# Side-chain replacements in a nanobody directed at a Nisaea ester cyclase

The target is an ester cyclase from Nisaea, possibly a single domain of it: MTNKEIVQRFNHACLAGGDAQVFDEIFHPDFVNHTTIPGMGSGIDSMRNAIFNLLHVGLSDIRVEIDDQLEEGDKVATRKRILARHTGTLAGVPATGRAVEINVYDIVRLKDGRYIEHWGLNTLPLVVQSLKNG

The starting nanobody, numbered sequentially along its chain, is: QVQLQESGGGLVQAGGSLRLSCAASGTDIDPFFMGWYRQAPGKERELVAGIYIGGATYYADSVKGRFTISRDNAKNTVYLQMNSLKPEDTAVYYCAVVPANGVTVSSEYVYWGQGTQVTVSS

Structure prediction before any mutation:
Amino acid sequence: MTNKEIVQRFNHACLAGGDAQVFDEIFHPDFVNHTTIPGMGSGIDSMRNAIFNLLHVGLSDIRVEIDDQLEEGDKVATRKRILARHTGTLAGVPATGRAVEINVYDIVRLKDGRYIEHWGLNTLPLVVQSLKNG
Amino acid sequence: QVQLQESGGGLVQAGGSLRLSCAASGTDIDPFFMGWYRQAPGKERELVAGIYIGGATYYADSVKGRFTISRDNAKNTVYLQMNSLKPEDTAVYYCAVVPANGVTVSSEYVYWGQGTQVTVSS
């Protein structure tokens, strides 16, 4: 699989599909997430918690639309949207039943066909604020 | 410029309680993760408690059940209620604003208060 195809598999099977077995295959043991809250850890569990203990708890019918992908060397940049319905508690906000769209830009570095580094920026905090206020 | 001012520290006997406050200026805290960190002599700064915009909370294992974080967005203030204090809780306590979604490549993106000393005597 190409690096772009591995990233597509992550987004389809893990992020959208919630497949924990595919998740365990994708991440390098030395993985570092550079986009974490200081003191909450930066290893594989930072991504595991975000997907399985945050997104899949608060959201259902999750789909990922990959709007753009660029590759240079061992890095893949992805512009994507996470589309879902707010059907559970998301970051402390009780379910509203509303459709949500989370815009995401991330960069991953791959080593031996596995995720070894991640940088991200997304609109989840703004979406949560909108659900809380609306 | 974002500024954070902690208050409520002091000397307390083991088993006692303190309530820390962190008043923010220069930004509304509403859209951000707010954290209480502490640094004991000879140790690294550690995250003690955090609260997300939606109200979800995080606690370090060492303080679960004893500490409670809360926020009052109308007063632009975050609080840490500390109960059943132990000598091991002695530290300088810092309030922090973490920009949305942890877009931090370095500590430069976290805004820190000046700190307030908490001392728990045995």
């Amino acid at each position: 699989m190409t690096n772009k195809e591995i990233v597509q598999r992550f987004n389809h099977a893990c992020l959208a599909g919630g497949d924990a077995q595919v998740f365990d295959e994708i991440f390098h043991p030395d993985f570092v997430n550079h986009t974490t809250i200081p003191g909450m850890g930066s290893g594989i569990d930072s991504m595991r918690n975000a997907i399985f203990n945050l997104l899949h708890v608060g959201l259902s019918d999750i789909r990922v639309e990959i709007d753009d992908q660029l590759e240079e060397g061992d890095k893949v940049a992805t512009r994507k949207r996470i589309l879902a319905r707010h059907t559970g508690t998301l970051a402390g906000v009780p379910a509203t039943g509303r459709a949500v769209e989370i815009n995401v830009y991330d960069i991953v570095r791959l080593k031996d066909g596995r995720y070894i580094e991640h940088w991200g920026l997304n609109t989840l905090p703004l979406v949560v604020q909108s659900l809380k206020n609306g | 410029q974002v500024q954070l001012q902690e208050s409520g520290g002091g000397l307390v006997q083991a088993g006692g309680s303190l309530r820390l406050s962190c008043a923010a200026s220069g930004t509304d805290i509403d859209p951000f993760f707010m954290g209480w960190y502490r640094q004991a002599p000879g140790k690294e700064r550690e995250l003690v408690a955090g609260i997300y915009i939606g109200g979800a909370t995080y606690y370090a294992d060492s303080v679960k059940g004893r500490f409670t974080i809360s926020r009052d967005n109308a007063k632009n203030t975050v609080y840490l209620q500390m109960n059943s204090l132990k000598p091991e809780d002695t530290a300088v306590y810092y309030c922090a604003v973490v920009p949305a979604n942890g877009v931090t490549v370095s500590s430069e993106y976290v805004y820190w208060g000046q700190g307030t000393q908490v001392t728990v005597s045995s």

All structures here are modelled, and every effect on binding is a prediction drawn from them, not a measurement.

## The CDR loops and the target's C-terminal helix

The first mutant combines I53D and G54F in CDR2. Binder Ile53 rests against the target's helical Val128 and Gln129, with a backbone hydrogen bond to target Lys132, while binder Gly54 skirts the target's Ala91 loop. Predicted binding is weaker than that of the parent sequence, which is kept. No reliable pose emerges, and either the new charge or the added bulk could be responsible.

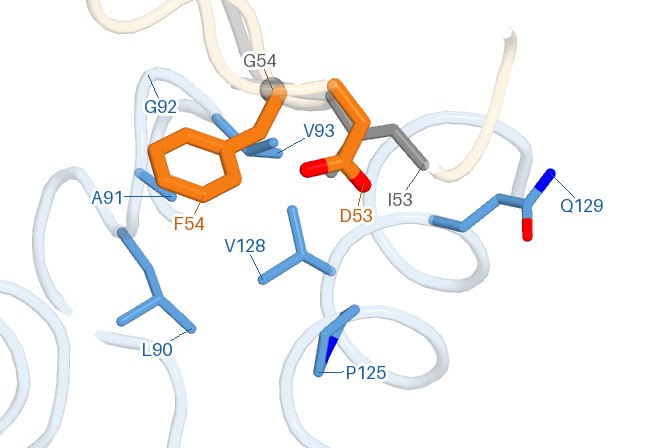
I53D and G54F laid onto the parent pose near target Ala91, Val128 and Gln129, with old side chains gray, new ones orange and target residues blue. Only one of the repeated predictions is pictured each time, with dashes for its possible hydrogen bonds; the text counts only contacts that most of the models share.

V98I and N101I alter CDR3, where Val98 lies against target Ile37 and Pro38, and Asn101 grazes target Asn122 and Pro125. This mutant wins on predicted affinity and becomes the parent sequence. Binder Ile98 retains only target Ile37, and binder Ile101 stays peripheral. Binder Phe32 gains target Pro125, while binder Ile53 loses its backbone hydrogen bond. The benefit may be indirect and cannot be assigned to either replacement.

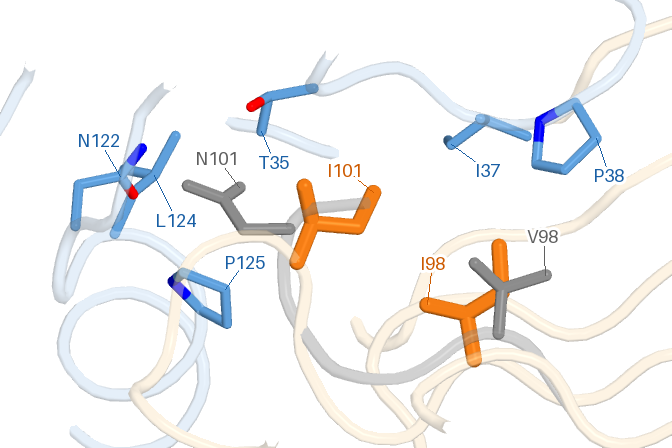
V98I and N101I with target Ile37, Pro38, Asn122 and Pro125.

F32Q replaces a CDR1 ring that leans on target Pro125 and Val128. Its predicted effect on binding is negative, and it is discarded. The glutamine reaches only Pro125, suggesting that a flexible, polar side chain covers this nonpolar helix face less well.

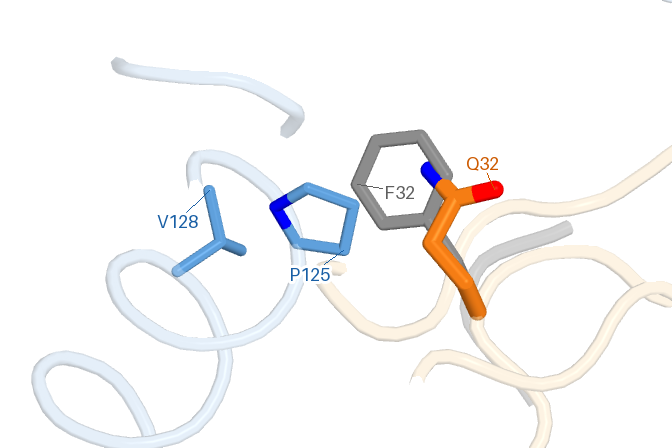
F32Q with target Pro125 and Val128.

G54T and Y58I change the CDR2 glycine beside the target's Ala91 loop and a tyrosine resting on target Met40. The model expects binding to fall sharply, so neither is kept. The complex cannot be placed with confidence; crowding at the glycine and loss of aromatic cover for the methionine are both plausible causes.

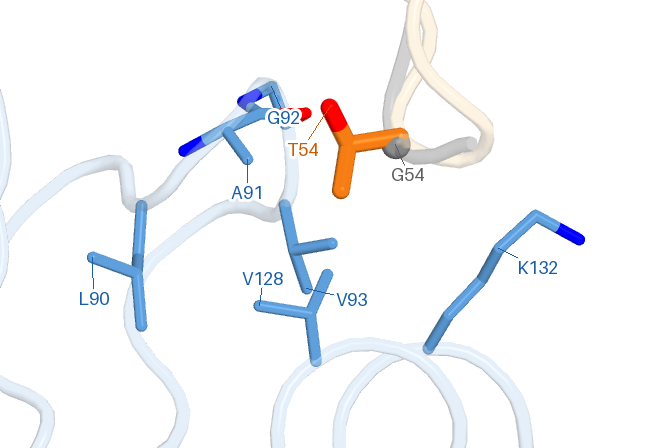
G54T laid onto the parent pose near target Ala91, Gly92 and Val93.

I53D is next tested alone, removing the isoleucine that meets target Val128 and Gln129. Modelled binding is far weaker than that of the parent sequence, which stands. No dependable pose is found. Aspartate probably pays to shed water against the valine, a cost that nearby target Lys132 evidently does not offset.

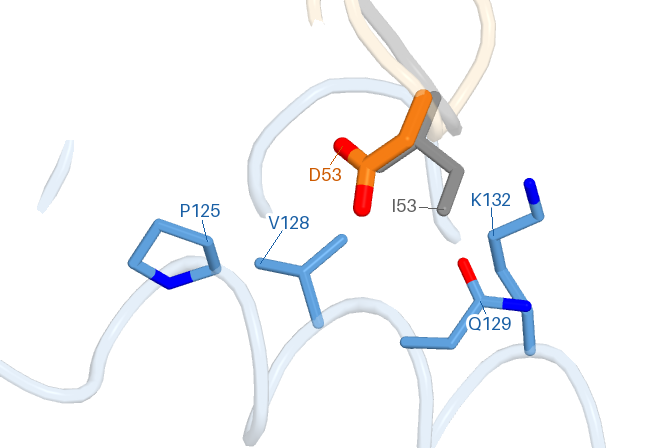
I53D with target Val128, Gln129 and Lys132.

## CDR3 and CDR1 around target Leu121 to Lys132

I101V and G102F act on CDR3, where Ile101 brushes target Asn122 and Pro125 and Gly102 forms a backbone hydrogen bond with that asparagine. The mutant roughly ties on predicted affinity and is not adopted. Binder Val101 grazes target Leu126 and binder Phe102 finds no lasting partner, but binder Asp30 now hydrogen-bonds to target Gln129. Gains and losses may cancel.

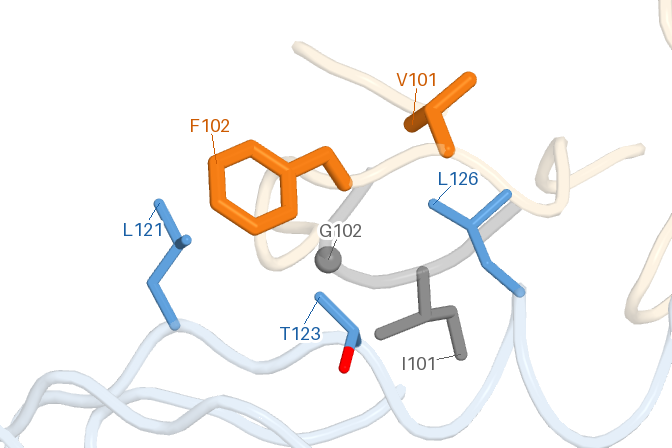
I101V and G102F near target Leu121, Thr123 and Leu126, with the old binder laid onto the new pose.

G54M, A100F and G102L enlarge three small binder residues, lying respectively by the target's Ala91 loop, Pro125 and Asn122. Their computed effect on binding is strongly negative, and all are dropped. No credible pose remains. Since phenylalanine was tolerated at binder position 102, crowding at 54 or 100 seems the likelier cause.

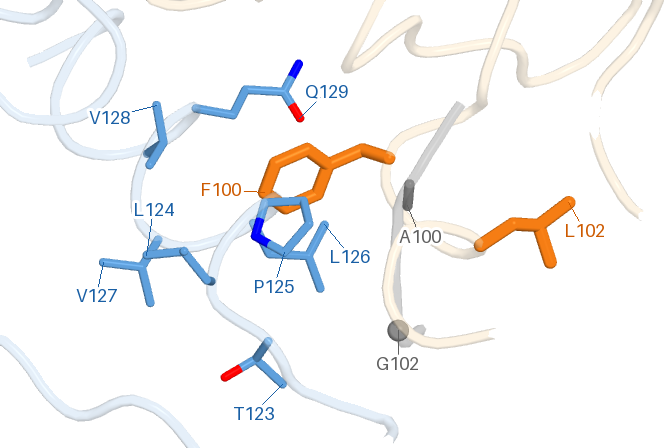
A100F and G102L laid onto the parent pose near target Thr123 to Gln129.

F32W enlarges the CDR1 ring lying on target Pro125 and Val128. The model expects binding to rise, and this mutant becomes the parent sequence. Tryptophan keeps both partners and adds target Ala91, while binder Asp30 gains a salt bridge to target Lys132. The broader ring appears to span helix and loop, consistent with the poorer result for glutamine.

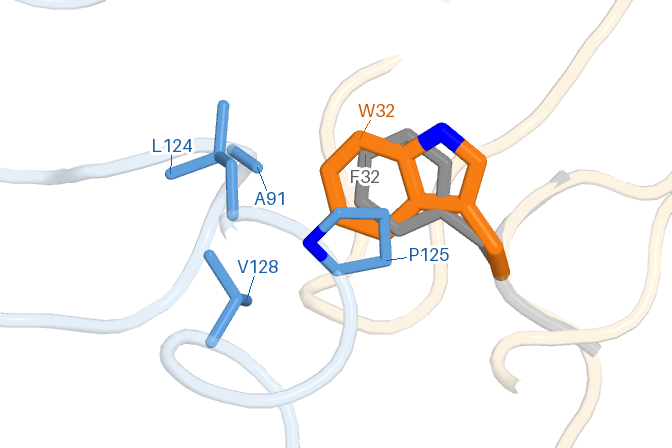
F32W with target Ala91, Pro125 and Val128.

V103F changes a CDR3 valine in light contact with target Leu121 and Pro125. Predicted binding is weaker than that of the parent sequence, so valine stays. The phenylalanine sits more firmly against Leu121, and the contacts alone do not explain the loss.

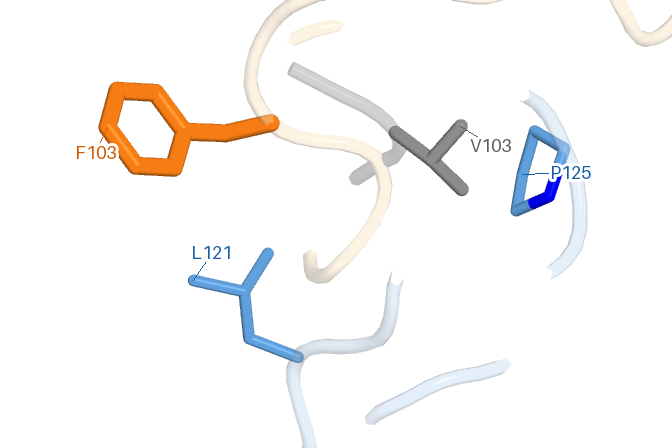
V103F with target Leu121 and Pro125.

D30T, F33Y and V105L are made together. Binder Asp30 pairs with target Lys132 and hydrogen-bonds through its backbone to target Gln129; binder Phe33 covers target Ile37 and Met40; binder Val105 meets target His34. The mutant loses heavily on predicted affinity and is set aside. Without a trustworthy pose, the removed charge cannot be separated from the added hydroxyl or the longer side chain.

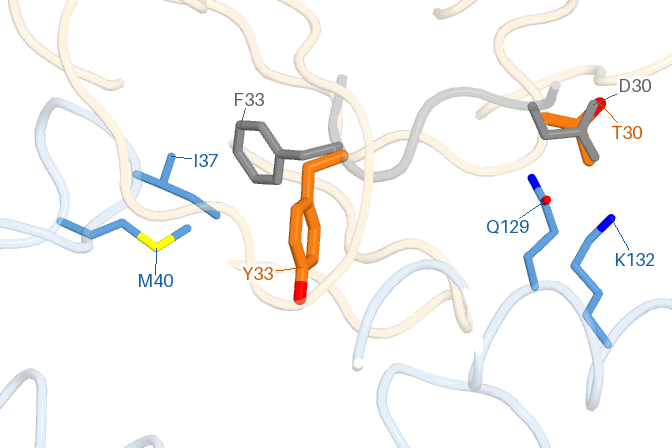
D30T and F33Y laid onto the parent pose near target Ile37, Met40, Gln129 and Lys132.

I101N, T104S and V105T restore one CDR3 asparagine and alter two nearby residues. Binder Ile101 and Thr104 only graze target Leu126 and Thr36, respectively, and binder Val105 rests on target His34. The predicted effect on binding is positive, and all three enter the parent sequence. The new side chains make only light contacts, but binder Tyr52 gains target Ala91, and binder Ala100 engages target Pro125 and Gln129. A more polar loop may seat its neighbors better, though no replacement can be credited alone.

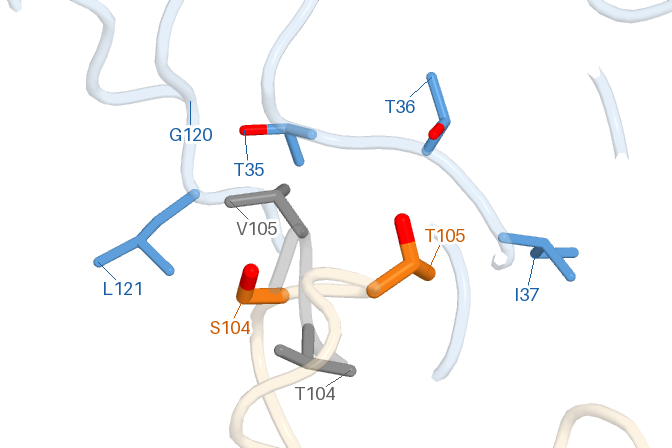
T104S and V105T near target Thr35, Thr36, Gly120 and Leu121, with the old binder laid onto the new pose.

## The target's Ile37 and Ala91 loops and their surroundings

The next mutant carries F33Y, G54L and S104A. Binder Phe33 covers target Ile37 and Met40, binder Gly54 now shares a backbone hydrogen bond with target Ala91, and binder Ser104 lightly contacts the target's Gly120 to Asn122 strand. The model expects binding to fall steeply, and the parent sequence stands. No convincing pose forms. Every mutant replacing binder Gly54 has behaved this way, suggesting little room there, although each carries other changes.

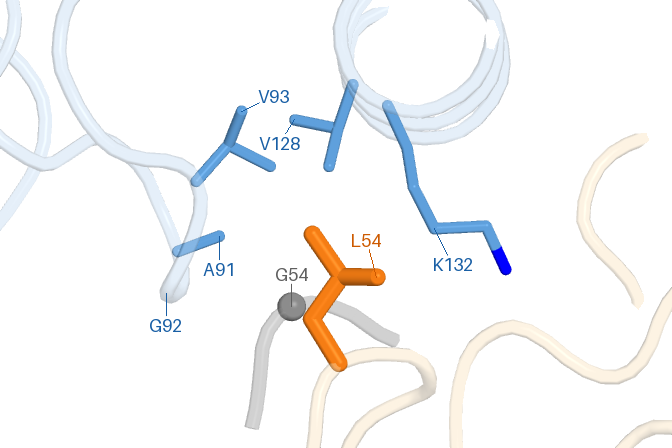
G54L with target Ala91, Gly92, Val93 and Lys132.

Y52F and G55V alter CDR2, where Tyr52 contacts target Ile37, Met40 and Ala91, and Gly55 skims target Ala91 and Gly92. Computed binding is far weaker than that of the parent sequence, and both are discarded. The phenylalanine loses Ala91. Also gone are binder Gly54's hydrogen bond, binder Ile53's contact with target Lys132 and binder Phe33's with target Met40. Valine may distort a turn that relies on glycine's flexibility.

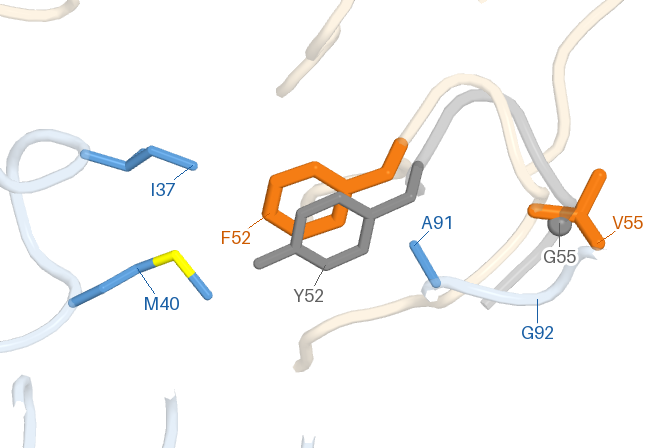
Y52F and G55V with target Ile37, Met40, Ala91 and Gly92.

Y52W alone replaces that same tyrosine bridging target Ile37, Met40 and Ala91. It approximately ties on predicted affinity, and tyrosine is retained. Tryptophan loses Ala91, and binder Phe33 again loses Met40. These losses appear tolerable, which points toward G55V in the preceding mutant without proving it.

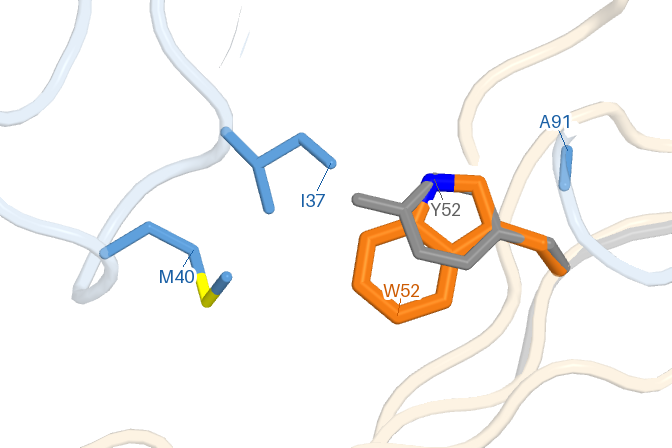
Y52W with target Ile37, Met40 and Ala91.

F33V, A100W and T105E change the binder's ring over target Ile37 and Met40, its alanine against target Pro125 and Gln129, and its threonine near target Thr35 and Thr36. The modelled effect on binding is strongly negative, so none is kept. The pose is unresolved; lost nonpolar cover, crowding at the helix and the new charge could each contribute.

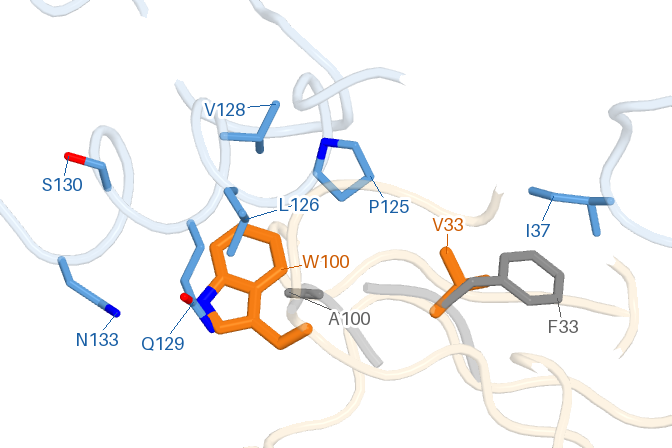
F33V and A100W laid onto the parent pose near target Ile37, Pro125 and Gln129.

I98T and G102N replace a CDR3 isoleucine lying against target Ile37 and a glycine now without a persistent partner. The model expects binding to drop considerably, and the parent sequence is unchanged. The threonine merely brushes Ile37, the asparagine grazes target Leu121 and Asn122, and binder Ala100 loses target Gln129. Weakened hydrophobic packing at binder position 98 is a likely contributor.

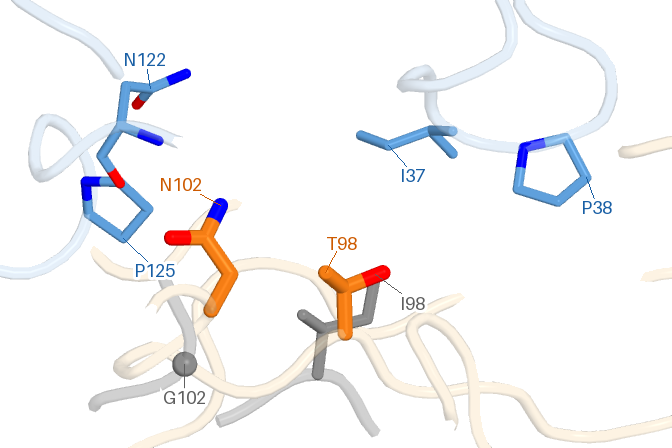
I98T and G102N with target Ile37, Pro38, Asn122 and Pro125.

A100Q and T105L lengthen the CDR3 alanine against target Pro125 and Gln129 and the threonine skirting target Thr35 and Thr36. Predicted binding is weaker than that of the parent sequence, which is retained. The glutamine keeps both partners and hydrogen-bonds to Gln129, while the leucine makes only glancing contacts. However, binder Tyr52 loses target Ala91 and binder Val103 loses target Leu121, so the extra bulk may displace neighboring contacts.

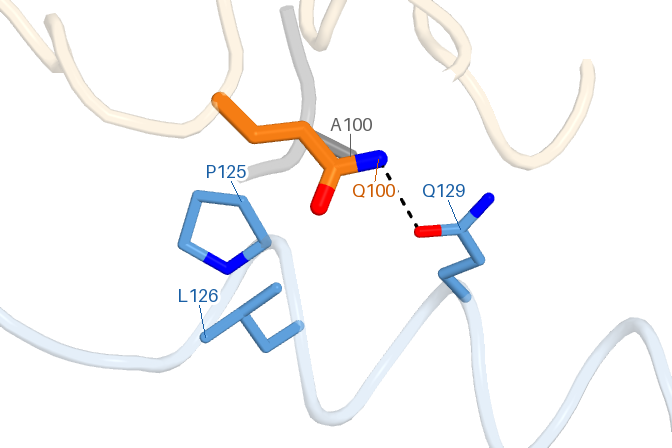
A100Q with target Pro125, Leu126 and Gln129.

## The interface as a whole

The best design carries F32W, V98I, T104S and V105T. It has a confidently modelled interface and is predicted to bind far better than the starting nanobody.

Its sequence is: QVQLQESGGGLVQAGGSLRLSCAASGTDIDPWFMGWYRQAPGKERELVAGIYIGGATYYADSVKGRFTISRDNAKNTVYLQMNSLKPEDTAVYYCAVIPANGVSTSSEYVYWGQGTQVTVSS

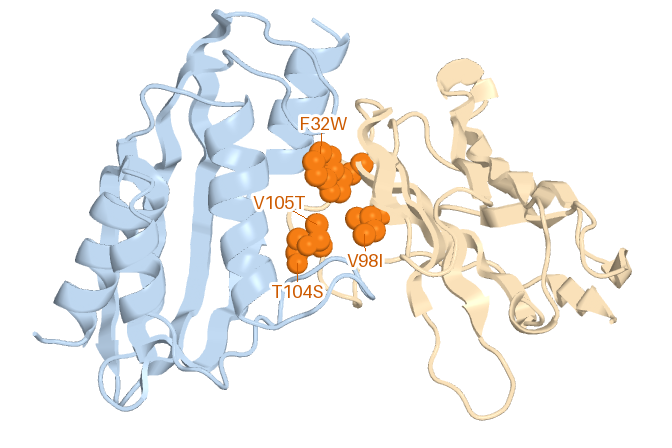
The final complex, with the target pale blue, the binder pale orange and side chains differing from the start as orange spheres.

The predictions favor nonpolar cover for the target's Ile37 to Met40 loop, supplied by binder Phe33, Leu47, Tyr58, Ile98, Val110 and tyrosine or tryptophan at 52. Binder Tyr37 adds a hydrogen bond to the backbone of target Pro38. At the target helix, they favor a broad aromatic at binder position 32 and hydrophobic Ile53, the preferences best supported by single replacements, with valine over phenylalanine at 103 beside target Leu121.

Mutants with several replacements suggest, less firmly, keeping binder Gly54 and Gly55 beside target Ala91, a small residue at 100, and modest polar side chains at 101, 104 and 105. The predictions disfavor aspartate at binder position 53, glutamine at 32, and added bulk where the binder's loops already approach the target closely.